Researcher: An arginine stands out at this site, held between two acidic side chains of the starting nanobody. It belongs to the target, a putative transcriptional regulator from Agarivorans.

The target sequence is: MANTQIKKAKITSERVKPTKGRPEVDAAGRDLFLKQVTSGLLEGHLTQGQALKELRLKVLNLKQEQYASMVGVSRKVLSQIENDKGNFSFSIINKVFRPVGLQVGIIPRHQDVLRDALLTPSNKYNLKD

The starting nanobody is: QVQLVESGGGLVQAGGSLRLSCAASRRISGFDIVAWFRQAPGKEREFVAKIEMSDGSTTYGDSVKGRFTISRDNAEYLVYLQMDSLKPEDTAVYYCAAIDGPVDDKYLGPLAYWGQGTQVTVSS

Folding the sequences together gives this model.
Amino acid sequence: MANTQIKKAKITSERVKPTKGRPEVDAAGRDLFLKQVTSGLLEGHLTQGQALKELRLKVLNLKQEQYASMVGVSRKVLSQIENDKGNFSFSIINKVFRPVGLQVGIIPRHQDVLRDALLTPSNKYNLKD
Amino acid sequence: QVQLVESGGGLVQAGGSLRLSCAASRRISGFDIVAWFRQAPGKEREFVAKIEMSDGSTTYGDSVKGRFTISRDNAEYLVYLQMDSLKPEDTAVYYCAAIDGPVDDKYLGPLAYWGQGTQVTVSS
Repeated sequence: MANTQIKKAKITSERVKPTKGRPEVDAAGRDLFLKQVTSGLLEGHLTQGQALKELRLKVLNLKQEQYASMVGVSRKVLSQIENDKGNFSFSIINKVFRPVGLQVGIIPRHQDVLRDALLTPSNKYNLKD
Repeated sequence: QVQLVESGGGLVQAGGSLRLSCAASRRISGFDIVAWFRQAPGKEREFVAKIEMSDGSTTYGDSVKGRFTISRDNAEYLVYLQMDSLKPEDTAVYYCAAIDGPVDDKYLGPLAYWGQGTQVTVSS
């Protein structure tokens, strides 16, 4: 009894996919990935739907159904957002993007203007200094 | 470095209750979102509940809605998951997660911190 059940339990437990918390050891690679996705968004190499899908899968490792449940939308709505379909309020977009660290913002339309702004010191507008 | 530790798991009979705790190495209110996930053997990880730290609003997965309650303590070092009317289907390892860490960890975007998990077993 004991040796057979121990072997079976060992084999069964080894089939369970590792789901114990995401290790901090991957933090540097995760940080680089987050920067790459953000850069791709700002430079127009990724749509917001593409960026959401990448971050949901690669950072949170959640299926659409689980993510949609977390952010309080239907899976269909999430799928539409990830495929750049439909017309959704800023409130819904902010809610959906919040777990992946993004929000709706107004940015310059032209990449040269955006880059120049990001490289320009903002100390003239240090209103909370 | 943020560390999350879950506790309060154990064996309980169907219909019973358990309360899980998630302890953080600093004030848990410094995160934007604290959430619980779970994973049963042979299944994918599943969202259970979250609390928005800014306004206290909560969201629940459909399978636990009405039975589970997420809350935080007044000192904001702990987040709880009260689990009532437990079913055998609730058997899983439960994980706490925190998203959008505080400014003193620098801006890390959607970096998630995860605990190691606590086992909940519901017998029929």

How do the two meet?

Modeller: All structures and binding effects here are computed predictions, and none is a laboratory measurement. Numbering runs sequentially along each chain, with no antibody scheme. That arginine, Arg98, forms salt bridges with the binder's Asp32 and Glu52. CDR3 lies against a largely hydrophobic patch including target Leu34, Leu60, Pro99 and Val100, while framework Phe37 and Phe47 meet target Leu62 and Met70.

Researcher: With that design as the template, the first step is Ile99Val in CDR3, where the isoleucine rests against target Pro99. What happens?

Modeller: Predicted binding is weaker, so the template stays. The variant cannot be placed reliably on the target. Valine is one carbon shorter and may fill the space beside the proline less well.

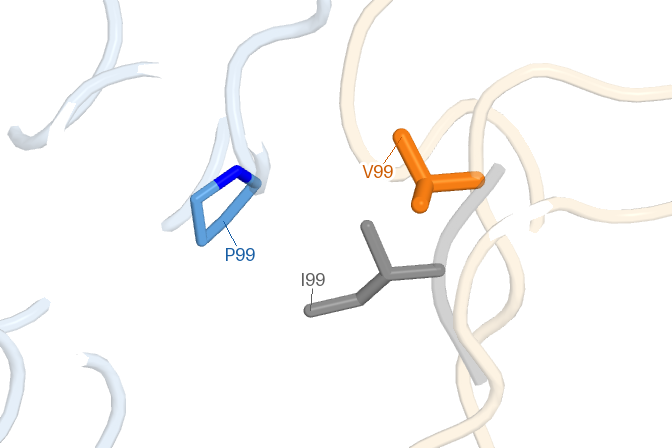
Ile99Val beside target Pro99, with the old side chain gray, the new one orange and the target's residues blue. Only one of the repeated predictions is pictured each time, with dashes for its possible hydrogen bonds; the text follows the consensus of the predictions, so the two can differ.

Researcher: What about Gly109Ala with Leu111Glu, both in CDR3? The glycine has no consistent partner, and the leucine leans on target Arg30.

Modeller: The pair is expected to hurt and is dropped. No dependable binding orientation emerges. A charge near the hydrophobic patch could be costly, as could losing glycine's flexibility, but the effects cannot be separated.

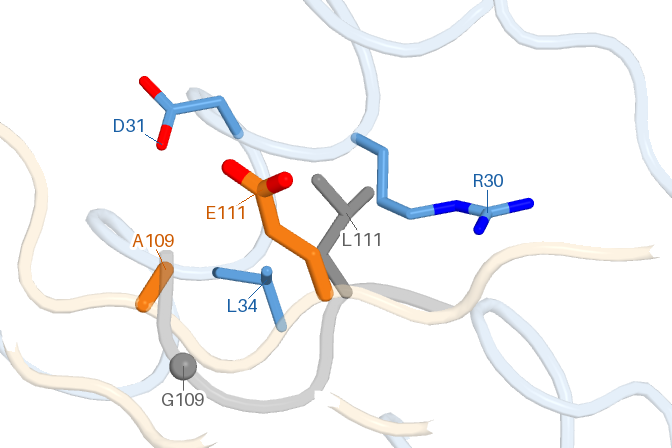
Leu111Glu and Gly109Ala laid onto the earlier pose, near target Arg30, Asp31 and Leu34.

Researcher: In CDR1, Ile33 lies against target Arg98 and Pro99. How does Ile33Thr fare?

Modeller: It underperforms badly in silico and is discarded. Its placement is uncertain. Threonine keeps the branched shape but is smaller and polar, so it probably covers the proline ring and the arginine's carbon stem poorly.

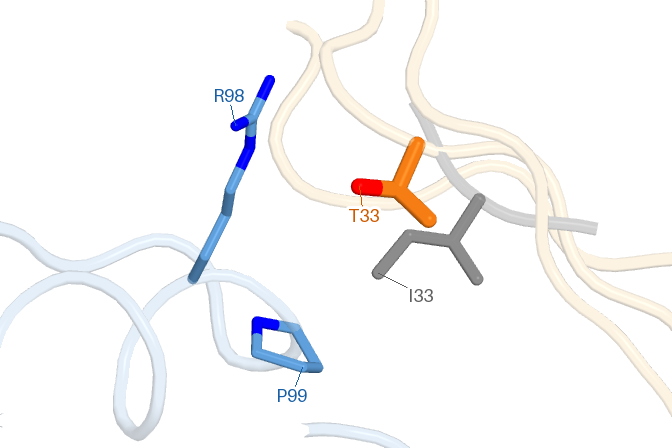
Ile33Thr with target Arg98 and Pro99.

Researcher: And Gly109Asp alone, at that CDR3 glycine without a lasting contact?

Modeller: This swap is predicted to impair binding, so glycine stays. There is no trustworthy pose to interpret. Nearby target Asp31 might repel the acid, or the loop may need a backbone shape that glycine adopts easily.

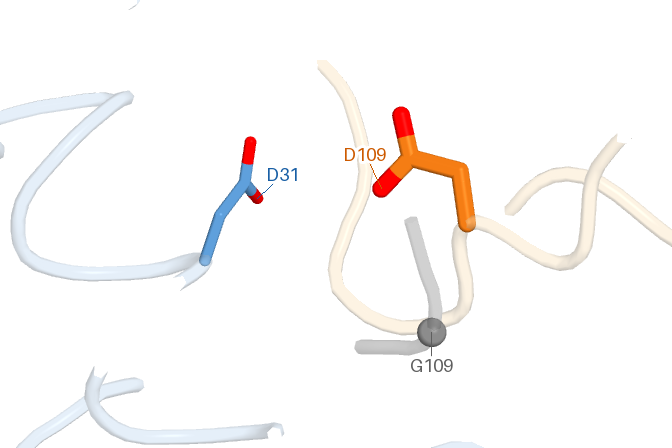
Gly109Asp near target Asp31.

Researcher: The next step combines Asp105Val and Ala112Tyr in CDR3. The aspartate has no stable contact, while the alanine touches target Leu60 and hydrogen-bonds through its backbone to target Arg30.

Modeller: Predicted binding is stronger, and this becomes the template. Tyr112 lies against target Val59, Leu60 and Pro99 and hydrogen-bonds to the Pro99 backbone, while Val105 has no regular partner. The binder shifts: a backbone bond to target Gln66 passes from its Arg45 to its Phe47, Arg45 meets target Leu62, and its Pro110 leaves target Leu34 and Val100. The ring plausibly fills space that alanine leaves empty, though either swap could contribute.

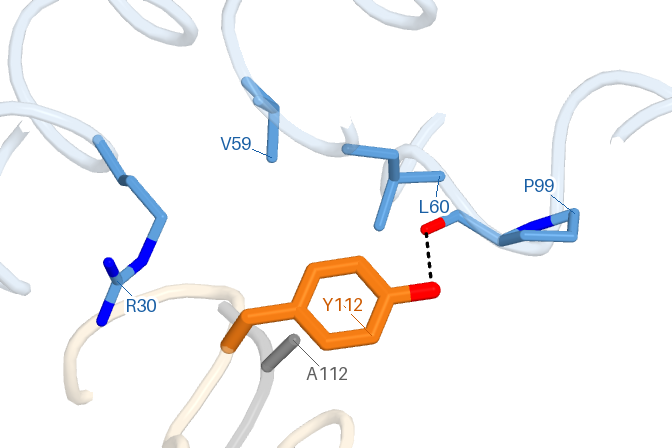
Ala112Tyr among target Arg30, Val59, Leu60 and Pro99.

Researcher: In this template, binder Leu111 sits against target Leu34 and Gly101. What does Leu111Met do?

Modeller: It is expected to hurt, and leucine is retained. The pose moves and methionine finds no lasting contact. Hydrophobicity alone seems insufficient, and leucine's branched shape may fit better than a flexible chain.

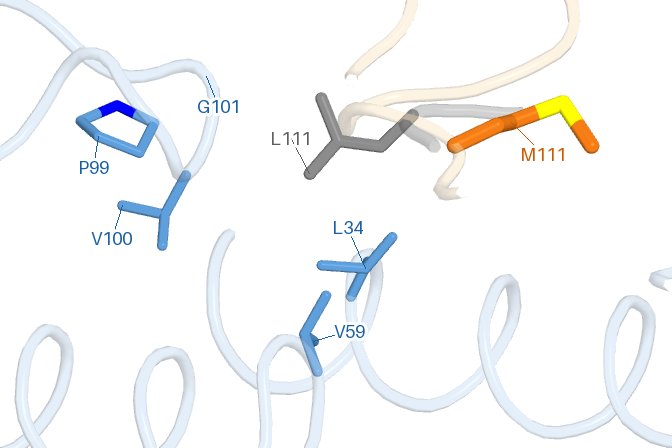
Leu111Met with target Leu34, Val59, Pro99, Val100 and Gly101.

Researcher: Asp100 in CDR3 makes no consistent contact with the target. What comes of Asp100Pro?

Modeller: The variant outperforms the template in silico and replaces it. The binder moves, but proline has no steady partner either, so contacts don't explain the gain. It may stiffen the loop usefully, or removing the charge may matter.

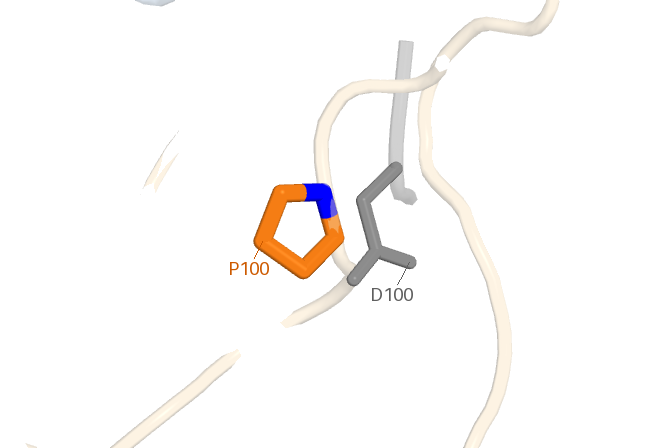
Asp100Pro, with no target residue close enough to draw.

Researcher: Now Thr59Tyr in CDR2 comes with Pro102Tyr in CDR3. The threonine touches target Met70, and the proline has no regular contact.

Modeller: Predicted binding is about the same, and the template is kept. Tyr59 only grazes target Ser69 and Met70, and Tyr102 engages nothing consistently. Binder Ser54 gains a hydrogen bond to target Arg98, while binder Phe37 loses target Leu60. These changes may offset each other.

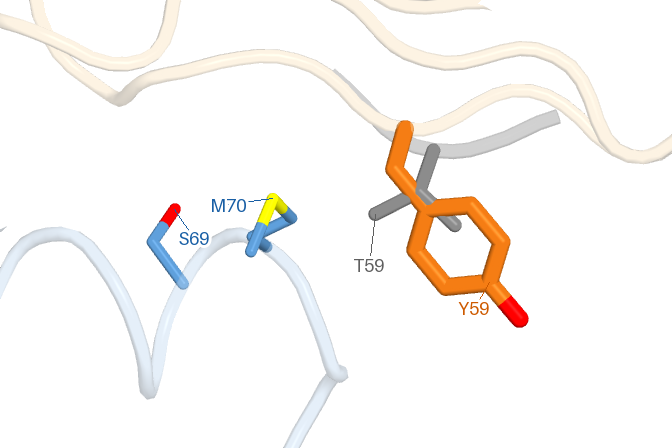
Thr59Tyr beside target Ser69 and Met70.

Researcher: What if that same threonine on target Met70 is swapped alone, as Thr59Leu?

Modeller: Predicted binding is much weaker, so threonine stays. Leucine merely brushes target Ser69 through Gly72. As the binder shifts, its Phe37 and Tyr112 lose target Leu60, and its Trp114 loses target Arg30. Size alone is a poor explanation, since the larger tyrosine is tolerated in the paired swap. Perhaps leucine's shape or lack of a hydroxyl disturbs the seating.

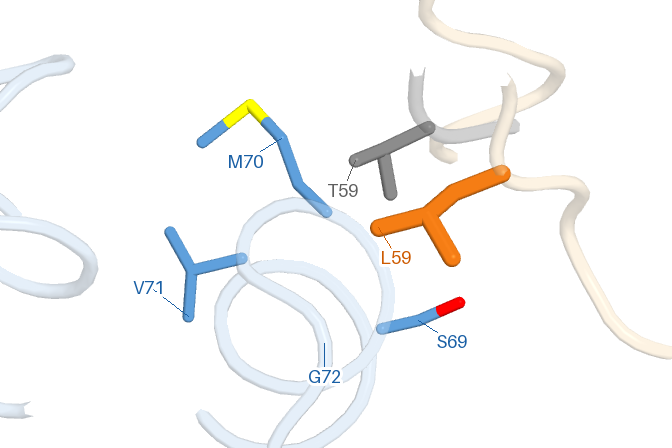
Thr59Leu with target Ser69, Met70, Val71 and Gly72.

Researcher: Binder Gly109 now just skims target Asp31. How does Gly109Tyr compare?

Modeller: It underperforms in silico and is set aside. The tyrosine reaches target Thr38, and binder Tyr112 gains packing against target Pro99, but the shifted pose separates binder Leu111 from target Leu34 and binder Phe37 from target Leu60. With alanine and aspartate also appearing in losing variants, this suggests the loop prefers no side chain here.

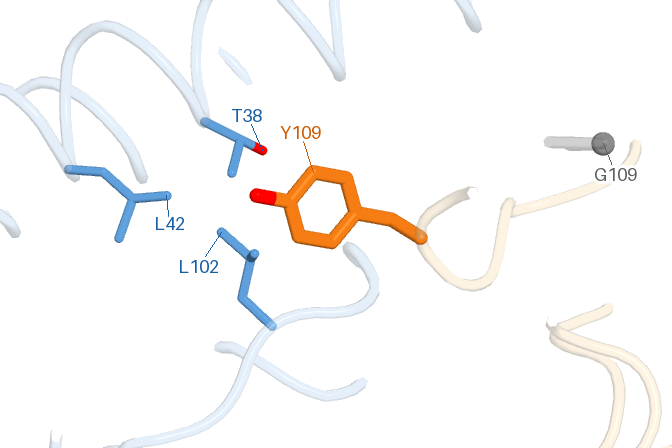
Gly109Tyr near target Thr38, Leu42 and Leu102, with the old binder laid onto the new pose.

Researcher: Consider Asp32Glu in CDR1 with Pro110Ser in CDR3. The aspartate forms a salt bridge with target Arg98, and the proline lightly touches target Asp31.

Modeller: Together they are predicted to impair binding, and neither is kept. Glutamate preserves the bridge and serine the light touch, but the binder moves and its Trp114 leaves target Arg30. Either a longer acid or a looser loop could be responsible.

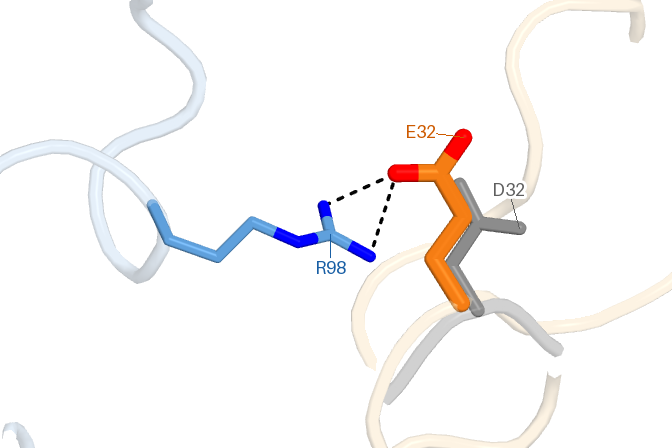
Asp32Glu at target Arg98, with the old binder laid onto the new pose.

Researcher: What about Pro102Asp with Tyr112Leu in CDR3? The proline has no stable partner, while the tyrosine covers target Val59 and Leu60 and bonds to the backbone of target Pro99.

Modeller: That step is expected to hurt greatly, so the template stands. The binder adopts a different pose, with Asp102 unengaged. Leu112 touches target Leu60 and bonds through its backbone to target Arg30, like the starting alanine. Losing the ring is a likely cause, although the added acid may share the blame.

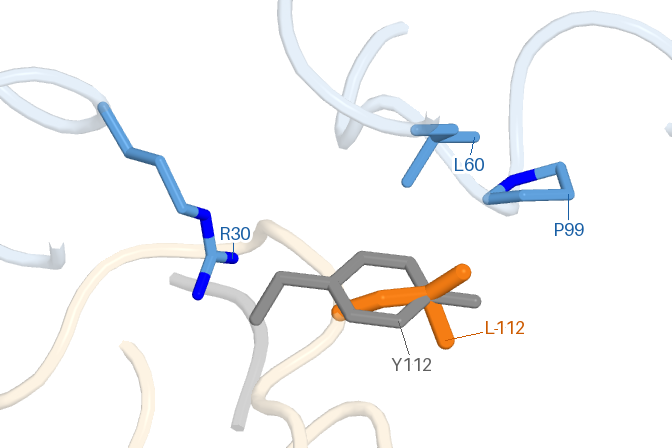
Tyr112Leu with target Arg30, Leu60 and Pro99, the old binder laid onto the new pose.

Researcher: And Tyr112Ile by itself, starting from those same tyrosine contacts?

Modeller: Predicted binding is far weaker, and tyrosine stays. No reliable pose is found, but this swap isolates the position. An aliphatic side chain apparently cannot replace tyrosine's flat ring, reach and hydroxyl, though which matters most is unresolved.

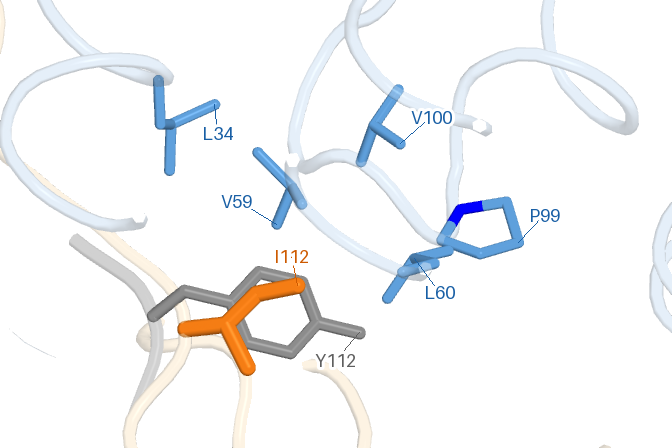
Tyr112Ile laid onto the earlier pose, among target Leu34, Val59, Leu60, Pro99 and Val100.

Researcher: In CDR2, Asp55 has no persistent contact with the target. What does Asp55Gly do?

Modeller: It is predicted to improve binding and joins the template. Glycine makes no steady contact either, and the pose shifts, with binder Phe37 leaving target Leu60. The contacts offer no explanation. Glycine may ease the CDR2 turn, or shedding a negative charge may help.

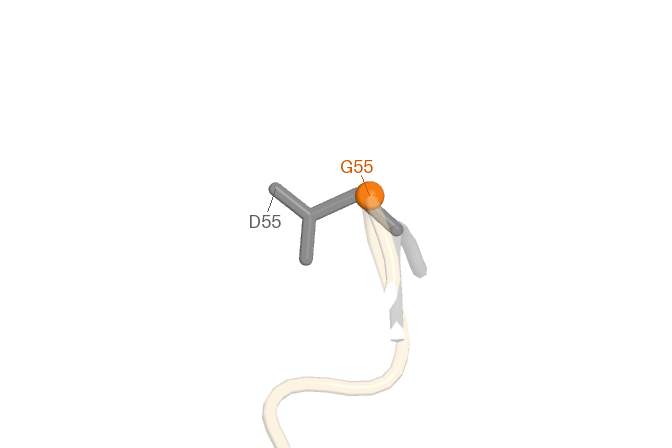
Asp55Gly, with no target residue near enough to show.

Researcher: Binder Leu111 now nestles against target Leu34 and Lys35, with a backbone hydrogen bond to target Asp31. What about Leu111Pro?

Modeller: This variant underperforms in silico and is dropped. In the shifted pose, proline keeps only target Leu34. It has no backbone amide hydrogen to donate and less reach than leucine, which may account for the losses.

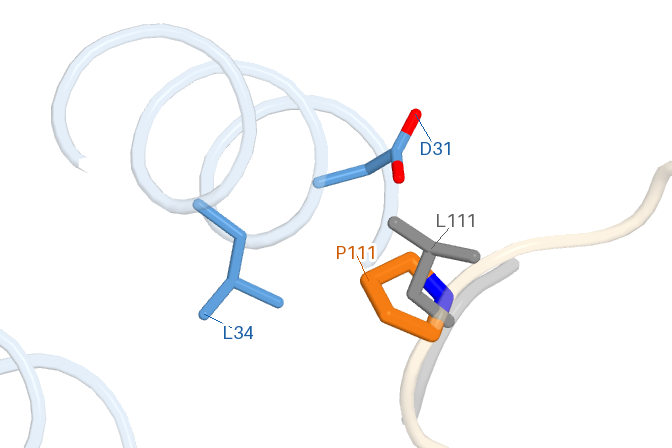
Leu111Pro near target Asp31 and Leu34, with the old binder laid onto the new pose.

Researcher: Which design comes out best overall?

Modeller: The one carrying Asp55Gly, Asp100Pro, Asp105Val and Ala112Tyr. Its predicted binding is far stronger than the starting design's, and its interface is modelled with confidence. In it, Val105 reaches target Leu118, and Tyr112 still covers target Val59 and Leu60, though without the Pro99 hydrogen bond.

Its sequence is: QVQLVESGGGLVQAGGSLRLSCAASRRISGFDIVAWFRQAPGKEREFVAKIEMSGGSTTYGDSVKGRFTISRDNAEYLVYLQMDSLKPEDTAVYYCAAIPGPVDVKYLGPLYYWGQGTQVTVSS

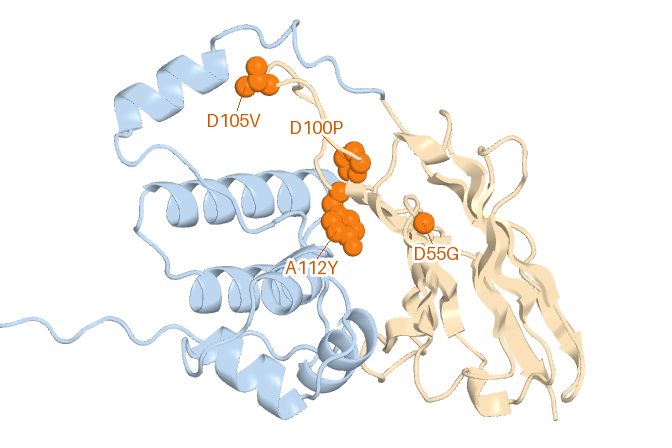
The whole final complex, with the target pale blue, the binder pale orange and side chains that differ from the start as orange spheres.

Researcher: So what does this target want from a binder?

Modeller: The predictions favor closely fitted side chains over its hydrophobic patch: tyrosine at binder position 112 against target Val59 and Leu60, leucine at 111 against target Leu34 and Lys35, and isoleucine at 99 against target Pro99. Around target Arg98, they favor the binder's Ile33 alongside the acids Asp32 and Glu52. Binder Thr59 suits target Met70. Framework Phe37, Phe47 and Trp114 also carry the modelled interface, although no swap tests them.

In the loops, the predictions favor glycine at 55 and 109 and proline at 100. Every retained step removes an aspartate with no steady contact, though charge is not isolated as the cause. They argue against shrinking either isoleucine, reshaping Leu111, putting an aliphatic residue at 112 or leucine at 59, and gaining a peripheral contact at the expense of existing packing.